# Antibody replacements against a GspE N-terminal domain

The target is the type II secretion system protein GspE N-terminal domain-containing protein from Spirochaetota.

Target sequence: MKKKPAASRIGETLVRIGAMTEAQVKEVLYIQREKYNFEKMFGEIALELQLVDQETIEKILSGAYASPPGSP

Starting antibody Fv, numbered sequentially along each chain: VH: QVQLVQSGAEVKKPGSSVKVSCKASGGTDSTYAISWVRQAPGQGLEWMGWIRAFSGSTNYAQKFQGRVIITADESSNTAYMELNSLKSEDTAVYYCAKPVPRRDSDGRPISTRALDIWGQGTMVTVSS VL: DIVLTQTPLSLPVSLGDQASISCRSSQSLVDVNGNNRLHWYLQKPGQSPKLLIYKASNRESGVPDRFSGSGSGTDFTLKISRVEAEDLGVYFCSQSTPSSPLTFGAGTKLELK

All structures and binding effects here are computed, not measured.

## Heavy-chain histidine in place of Arg52, asparagine in place of Ser55

Q: Arg52, in CDR-H2, forms a salt bridge with target Glu27 and rests on Leu49. Ser55 hydrogen-bonds to Glu27 and touches Tyr30. Is this mutant predicted to be less sticky than the starting baseline?

A: Yes, far less. No reliable pose emerges. Losing the charge pairing with Glu27 may matter, though either replacement could be responsible.

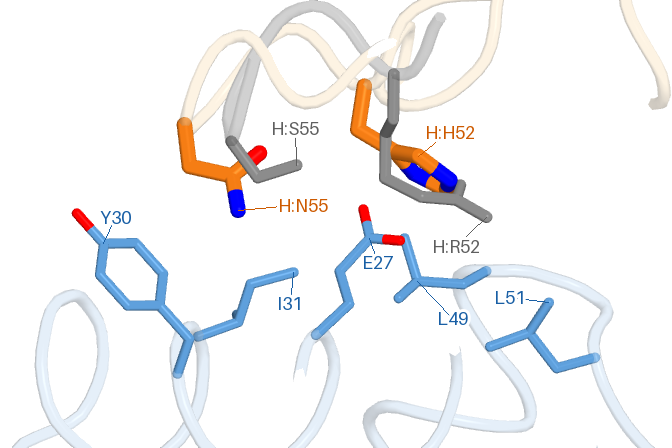
Heavy-chain His52 and Asn55 near target Glu27 and Leu49, with old side chains gray, new ones orange and target residues blue. Dashes in these pictures mark polar contacts in a single prediction; some don't hold up in repeat predictions, and the text doesn't count them.

## Light-chain isoleucine in place of both Val32 and Pro98

Q: Val32, in CDR-L1, touches target Ile17 and Tyr65; Pro98, in CDR-L3, touches Ala19. Can this mutant out-bind the baseline in the model?

A: No, it roughly ties, and the baseline stays. Ile32 keeps the same partners while Ile98 shifts to target Gln24 and Leu51, apparently exchanging contacts without net benefit.

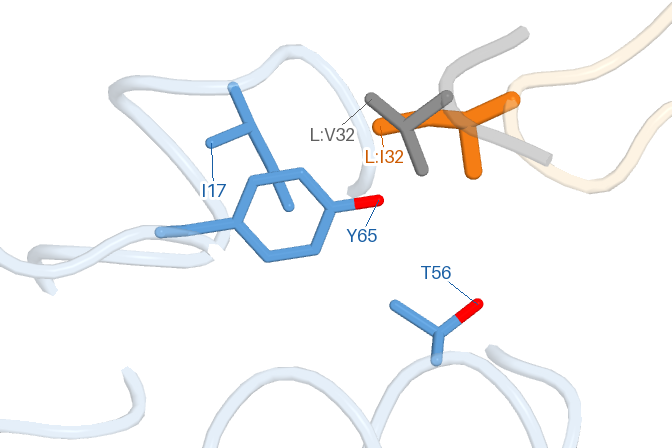
Light-chain Ile32 with target Ile17, Thr56 and Tyr65.

## Heavy-chain tryptophan in place of Arg52, methionine in place of Ser55; light-chain glutamate in place of Pro98

Q: The heavy-chain pair holds target Glu27, and Pro98 meets target Ala19. Is this mutant expected to bind less well?

A: Yes, less well, with no dependable pose. Bulky, uncharged side chains probably suit Glu27 poorly, but the new glutamate may also contribute.

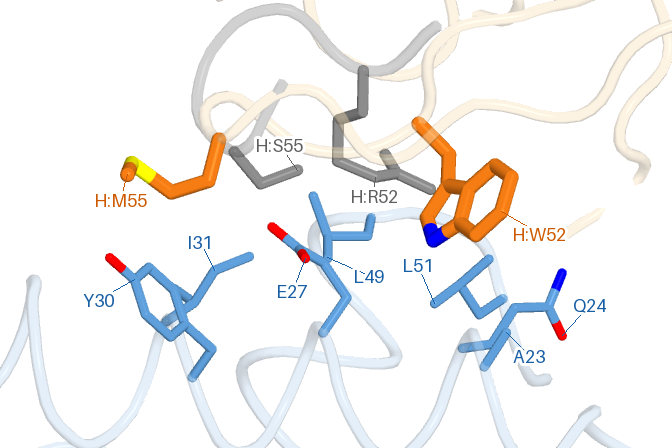
Heavy-chain Trp52 and Met55 near target Glu27, Tyr30 and Leu49.

## Heavy-chain arginine in place of Pro101, threonine in place of Arg108, lysine in place of Arg113

Q: In CDR-H3, Pro101 grazes target Gln50, Arg108 touches Gln54 and pairs with Glu58, and Arg113 hydrogen-bonds to Leu51's backbone. Does predicted stickiness drop?

A: Yes, and the pose is uncertain. Threonine cannot form the Glu58 salt bridge, which is one possible cause.

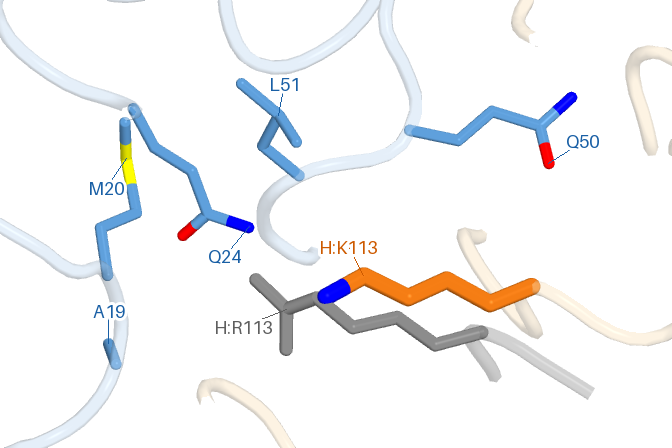
Heavy-chain Lys113 near target Gln50 and Leu51.

## Heavy-chain threonine in place of Arg103, glutamine in place of Pro109

Q: Arg103 has no lasting target contact. Pro109 lies against target Gln54, their backbones hydrogen-bonded. Can this mutant out-bind the baseline computationally?

A: Yes, it can, and it becomes the baseline. Gln109 keeps that bond, adds another to Gln54 and touches Leu47, while light-chain Arg37 gains a salt bridge with target Asp53. These additions may explain the gain, although Thr103, still out of contact, could help indirectly.

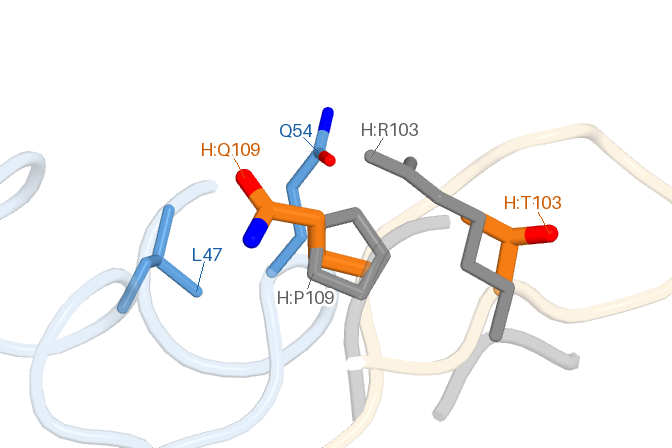
Heavy-chain Gln109 and Thr103, with target Leu47 and Gln54.

## Heavy-chain serine in place of Tyr32; light-chain isoleucine in place of Pro98

Q: Tyr32, in CDR-H1, has no persistent partner, and Pro98 touches target Ala19. Is predicted binding weaker?

A: No, it is stronger, and both replacements carry forward. Ser32 brushes target Gln50, and Ile98 stays on Ala19, joined by light-chain Val32. The loops may settle more snugly, but Ile98 also appeared in a tie, so it cannot take sole credit.

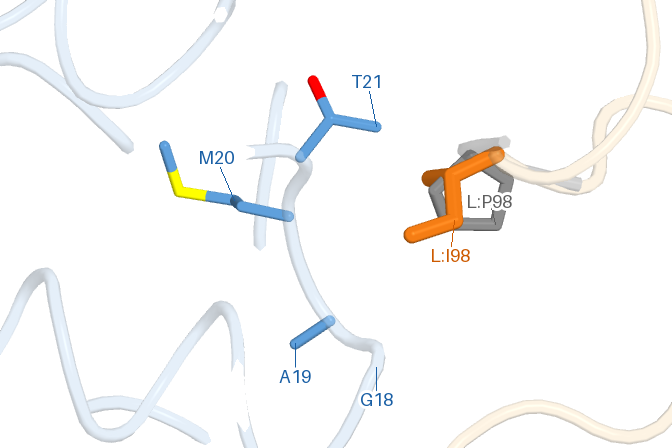
Light-chain Ile98 beside target Gly18, Ala19, Met20 and Thr21.

## Heavy-chain histidine in place of Arg52, tryptophan in place of Phe54

Q: Arg52 pairs with target Glu27, while Phe54 lies against Tyr30, Ile31, Glu34 and Lys35. Is the modelled mutant less sticky?

A: Yes, less sticky. Trp54 keeps those neighbors, but His52 offers Glu27 a hydrogen bond instead of a salt bridge. Histidine is shorter and mostly neutral, so weaker charge pairing is a likely cause.

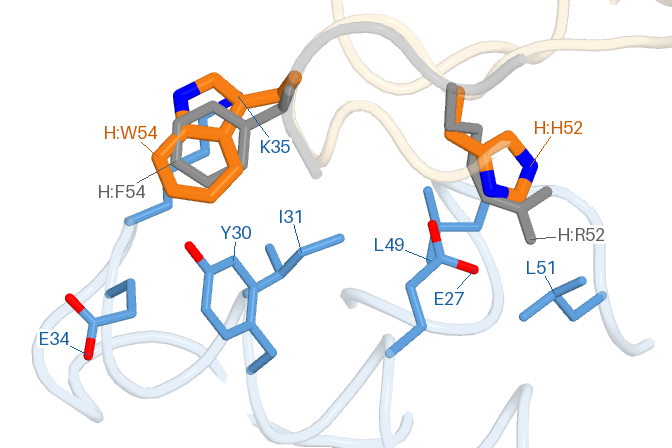
Heavy-chain Trp54 and His52 near target Glu27, Ile31 and Lys35.

## Heavy-chain glutamine in place of Ser30; light-chain glycine in place of Asn33

Q: Ser30 skims target Lys35. Asn33 touches target Glu55 and hydrogen-bonds to Thr56 and Lys59. Is this mutant predicted to out-bind the baseline?

A: No, it about ties and is set aside. Neither new residue holds a contact. Asparagine's bonds may be worth little because water can satisfy the same groups.

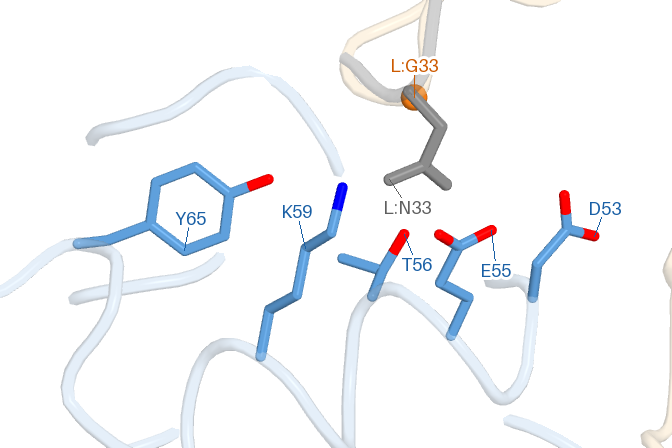
Light-chain Gly33 near target Glu55, Thr56 and Lys59.

## Heavy-chain leucine in place of Pro101, serine in place of Ile110; light-chain glutamine in place of Arg37

Q: Pro101 grazes target Gln50. Ile110 rests on target Asp53, which Arg37 pairs with. Should we expect this mutant to bind less well?

A: Yes, less well. Leu101 packs against target Leu47 and Gln50, and Ser110 still meets Asp53, but Gln37 loses contact. The missing salt bridge may outweigh the added packing.

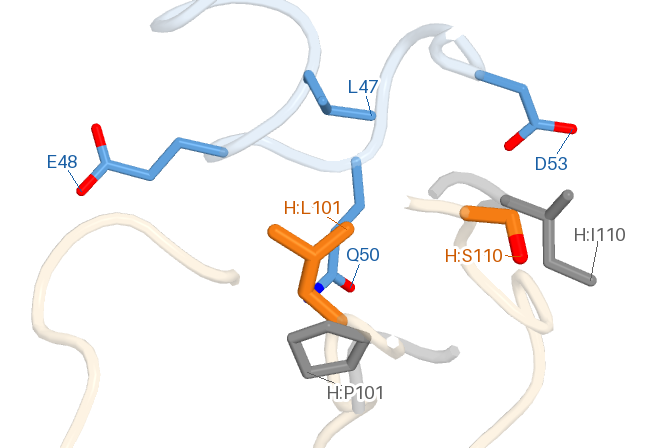
Heavy-chain Leu101 and Ser110 near target Leu47, Gln50 and Asp53.

## Heavy-chain leucine in place of Ile110, alanine in place of Ser111; light-chain tyrosine in place of Ser99

Q: Ile110 touches target Asp53. Ser111 touches Gln50 and hydrogen-bonds with Val52 and Asp53 on the target. Ser99 has no regular partner. Does computed stickiness fall?

A: No, it rises, making this the baseline. Leu110 only brushes Asp53. Ala111 packs against Gln50 and Val52 and keeps its backbone bond to Asp53, so the hydroxyl seems dispensable. Tyr99 reaches target Gly18 and Thr21, and heavy-chain Ser32 now hydrogen-bonds to Gln50. The ring's added coverage plausibly helps, though no mutant isolates it.

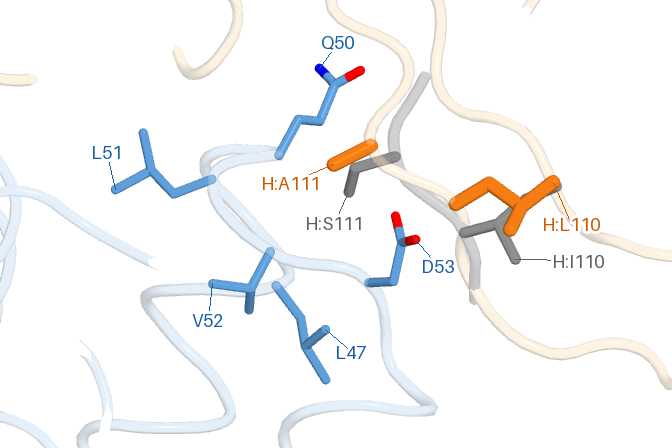
Heavy-chain Ala111 and Leu110 with target Gln50, Val52 and Asp53.

## Heavy-chain arginine in place of Leu110; light-chain phenylalanine in place of Tyr99

Q: Leu110 brushes target Asp53, and Tyr99 covers Gly18 and Thr21. Can this mutant out-bind the baseline in the model?

A: No, it falls far short. Yet Arg110 gains a salt bridge with target Glu55, and Phe99 adds Met20. Elsewhere, heavy-chain Ser32 and Phe54 lose hydrogen bonds, and heavy-chain Asp29 approaches the like-charged target Glu48. This hints at an unfavorable shift that the local contacts do not explain.

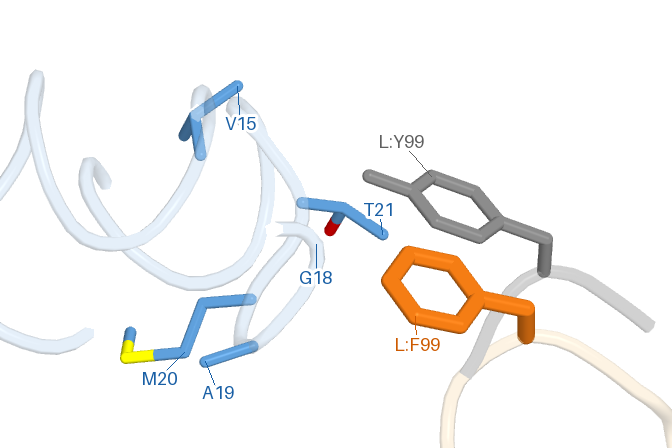
Light-chain Phe99 with target Gly18, Met20 and Thr21.

## Heavy-chain tyrosine in place of Phe54, isoleucine in place of Leu110; light-chain glutamine in place of Arg37

Q: Phe54 now touches target Ile31, Lys35 and Tyr36, with a backbone hydrogen bond to Lys35. Leu110 brushes target Asp53, Arg37's salt-bridge partner. Is predicted binding weaker?

A: Yes, weaker. Tyr54 loses Tyr36 and the backbone bond, Ile110 packs against Asp53, and Gln37 disengages. Both Gln37 mutants fare worse, suggesting that Asp53 favors a positive partner here.

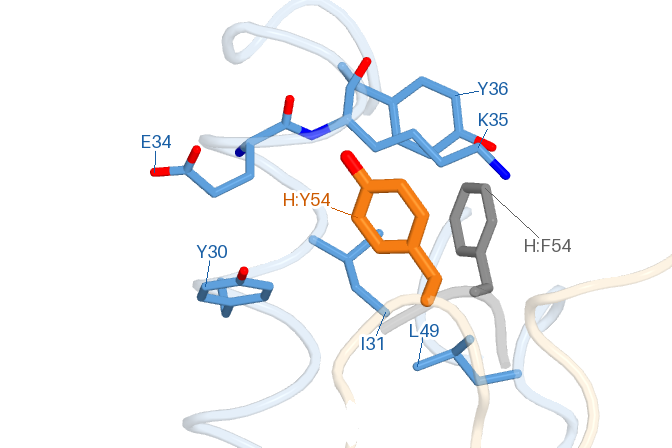
Heavy-chain Tyr54 near target Ile31, Lys35 and Tyr36.

## Heavy-chain asparagine in place of Ser55, arginine in place of Ser57, leucine in place of Arg108

Q: Both serines touch target Glu27, Ser55 with a hydrogen bond, and Arg108 pairs with target Glu58. Is the mutant expected to be less sticky?

A: Yes, much less, and it has no trustworthy pose. Larger residues may crowd Glu27, while leucine cannot pair with Glu58; the effects are not separable.

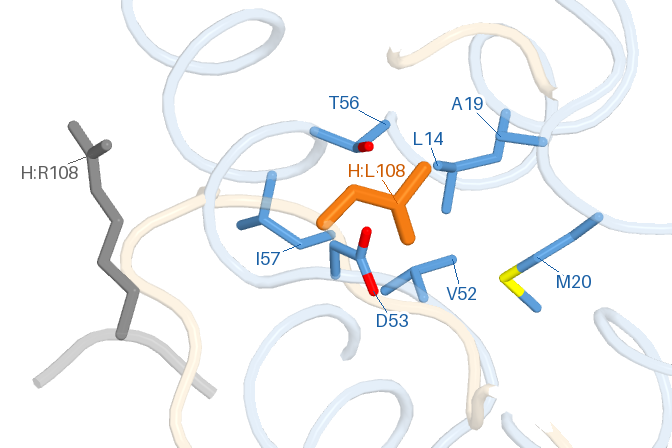
Heavy-chain Leu108, with the mutant laid onto the baseline's pose, and target Val52, Asp53 and Thr56.

## Heavy-chain glycine in place of Pro101, lysine in place of Arg113

Q: Pro101 grazes target Gln50, and Arg113 hydrogen-bonds to the backbone of target Leu51. Can this mutant beat the baseline's predicted binding?

A: No, it is about level, and the baseline remains. Gly101 still grazes Gln50, and Lys113 rests on Leu51 without the bond, which therefore seems inessential.

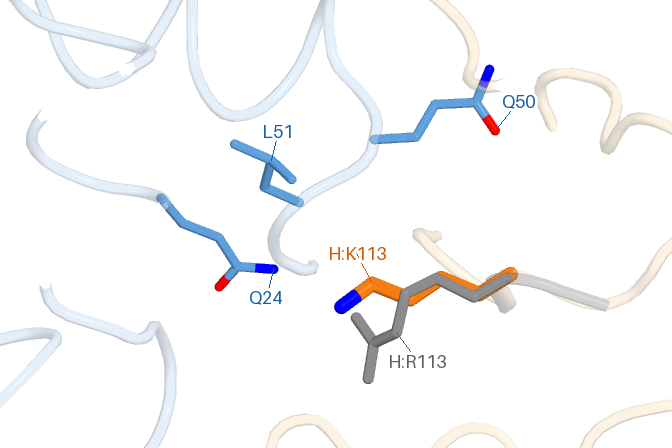
Heavy-chain Lys113 with target Gln24, Gln50 and Leu51.

## Heavy-chain valine in place of Arg52, threonine in place of Ser55; light-chain glutamine in place of Tyr99

Q: Arg52 pairs with target Glu27 and now hydrogen-bonds to Leu49's backbone. Ser55 also bonds to Glu27, and Tyr99 covers target Gly18 and Thr21. Does the modelled mutant bind less well?

A: Yes, far less well. Thr55 keeps its bond, but Val52 merely touches Glu27, and Gln99 only skims the target. Losing both arginine's charge and the ring's packing probably accounts for much of this.

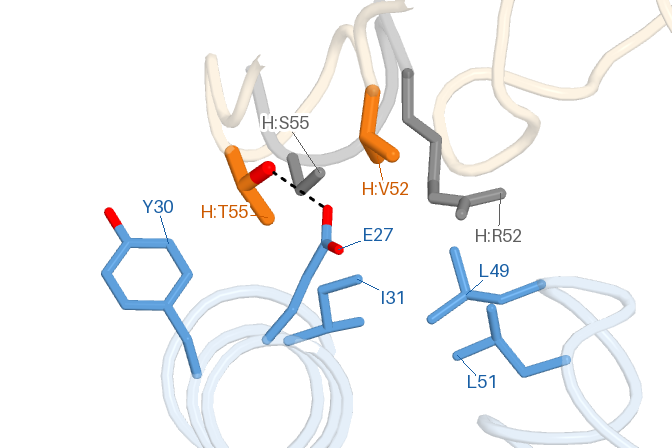
Heavy-chain Thr55 and Val52 near target Glu27, Ile31 and Leu49.

## Heavy-chain tyrosine in place of Phe54, threonine in place of Ser55, lysine in place of Arg108

Q: Phe54 touches target Ile31, Lys35 and Tyr36, Ser55 bonds to Glu27, and Arg108 pairs with Glu58. Does predicted stickiness decline?

A: Yes, it declines. Thr55 and Lys108 preserve those polar links, while Tyr54 touches only Lys35. Reduced packing is a possible cause, but the contacts leave the reason unsettled.

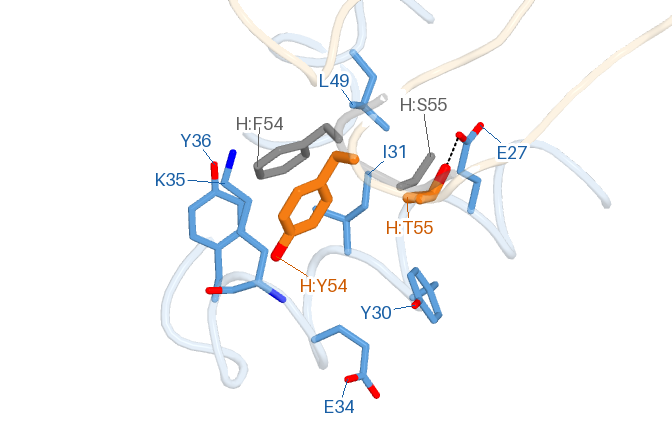
Heavy-chain Tyr54 and Thr55 near target Glu27, Ile31 and Lys35.

## Heavy-chain valine in place of Phe54, arginine in place of Gly107

Q: Phe54 lies against target Ile31, Lys35 and Tyr36, and Gly107 brushes target Gln54. Is this mutant computed to out-bind the baseline?

A: No, it roughly ties and is not kept. Val54 touches only Lys35, and Arg107 still just brushes Gln54. Unless arginine compensates, the ring is dispensable, so lost packing alone probably does not explain the tyrosine mutants.

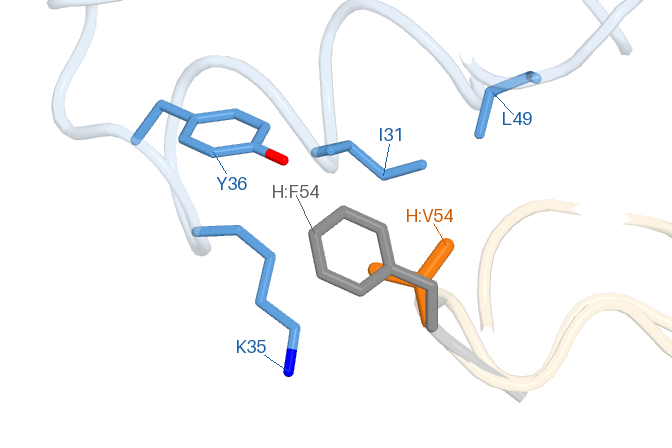
Heavy-chain Val54 with target Ile31, Lys35, Tyr36 and Leu49.

## What the predictions favor

The best design carries heavy-chain Ser32, Thr103, Gln109, Leu110 and Ala111, with light-chain Ile98 and Tyr99. Its predicted binding is far better than the starting antibody's, with moderate confidence in the interface.

Final sequence: VH: QVQLVQSGAEVKKPGSSVKVSCKASGGTDSTSAISWVRQAPGQGLEWMGWIRAFSGSTNYAQKFQGRVIITADESSNTAYMELNSLKSEDTAVYYCAKPVPRTDSDGRQLATRALDIWGQGTMVTVSS VL: DIVLTQTPLSLPVSLGDQASISCRSSQSLVDVNGNNRLHWYLQKPGQSPKLLIYKASNRESGVPDRFSGSGSGTDFTLKISRVEAEDLGVYFCSQSTIYSPLTFGAGTKLELK

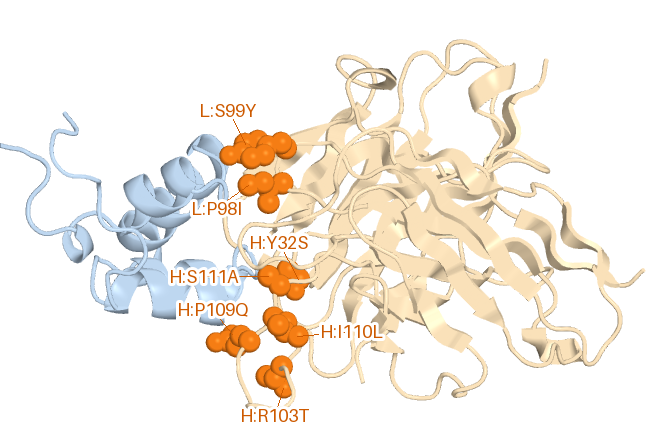
The final complex, with the target pale blue, the binder pale orange and side chains that differ from the start as orange spheres.

The predictions favor positive partners for the target's acids: heavy-chain Arg52 for Glu27, heavy-chain Arg108 for Glu58, and light-chain Arg37 and Lys55 for Asp53. Every mutant replacing one of these arginines fares worse, though always alongside other replacements.

They also favor small polar residues at heavy-chain 32 and 55, facing target Gln50 and Glu27. Heavy-chain Gln109 and Ala111 supply backbone bonds to target Gln54 and Asp53, while light-chain Ile98 and Tyr99 provide nonpolar and aromatic cover for target Gly18 through Thr21. Light-chain 33 and heavy-chain 113 appear more forgiving.

The choices to avoid are neutralizing those arginines, enlarging heavy-chain 54 or 55, and combining heavy-chain Arg110 with light-chain Phe99, where even a new salt bridge accompanies much weaker predicted binding.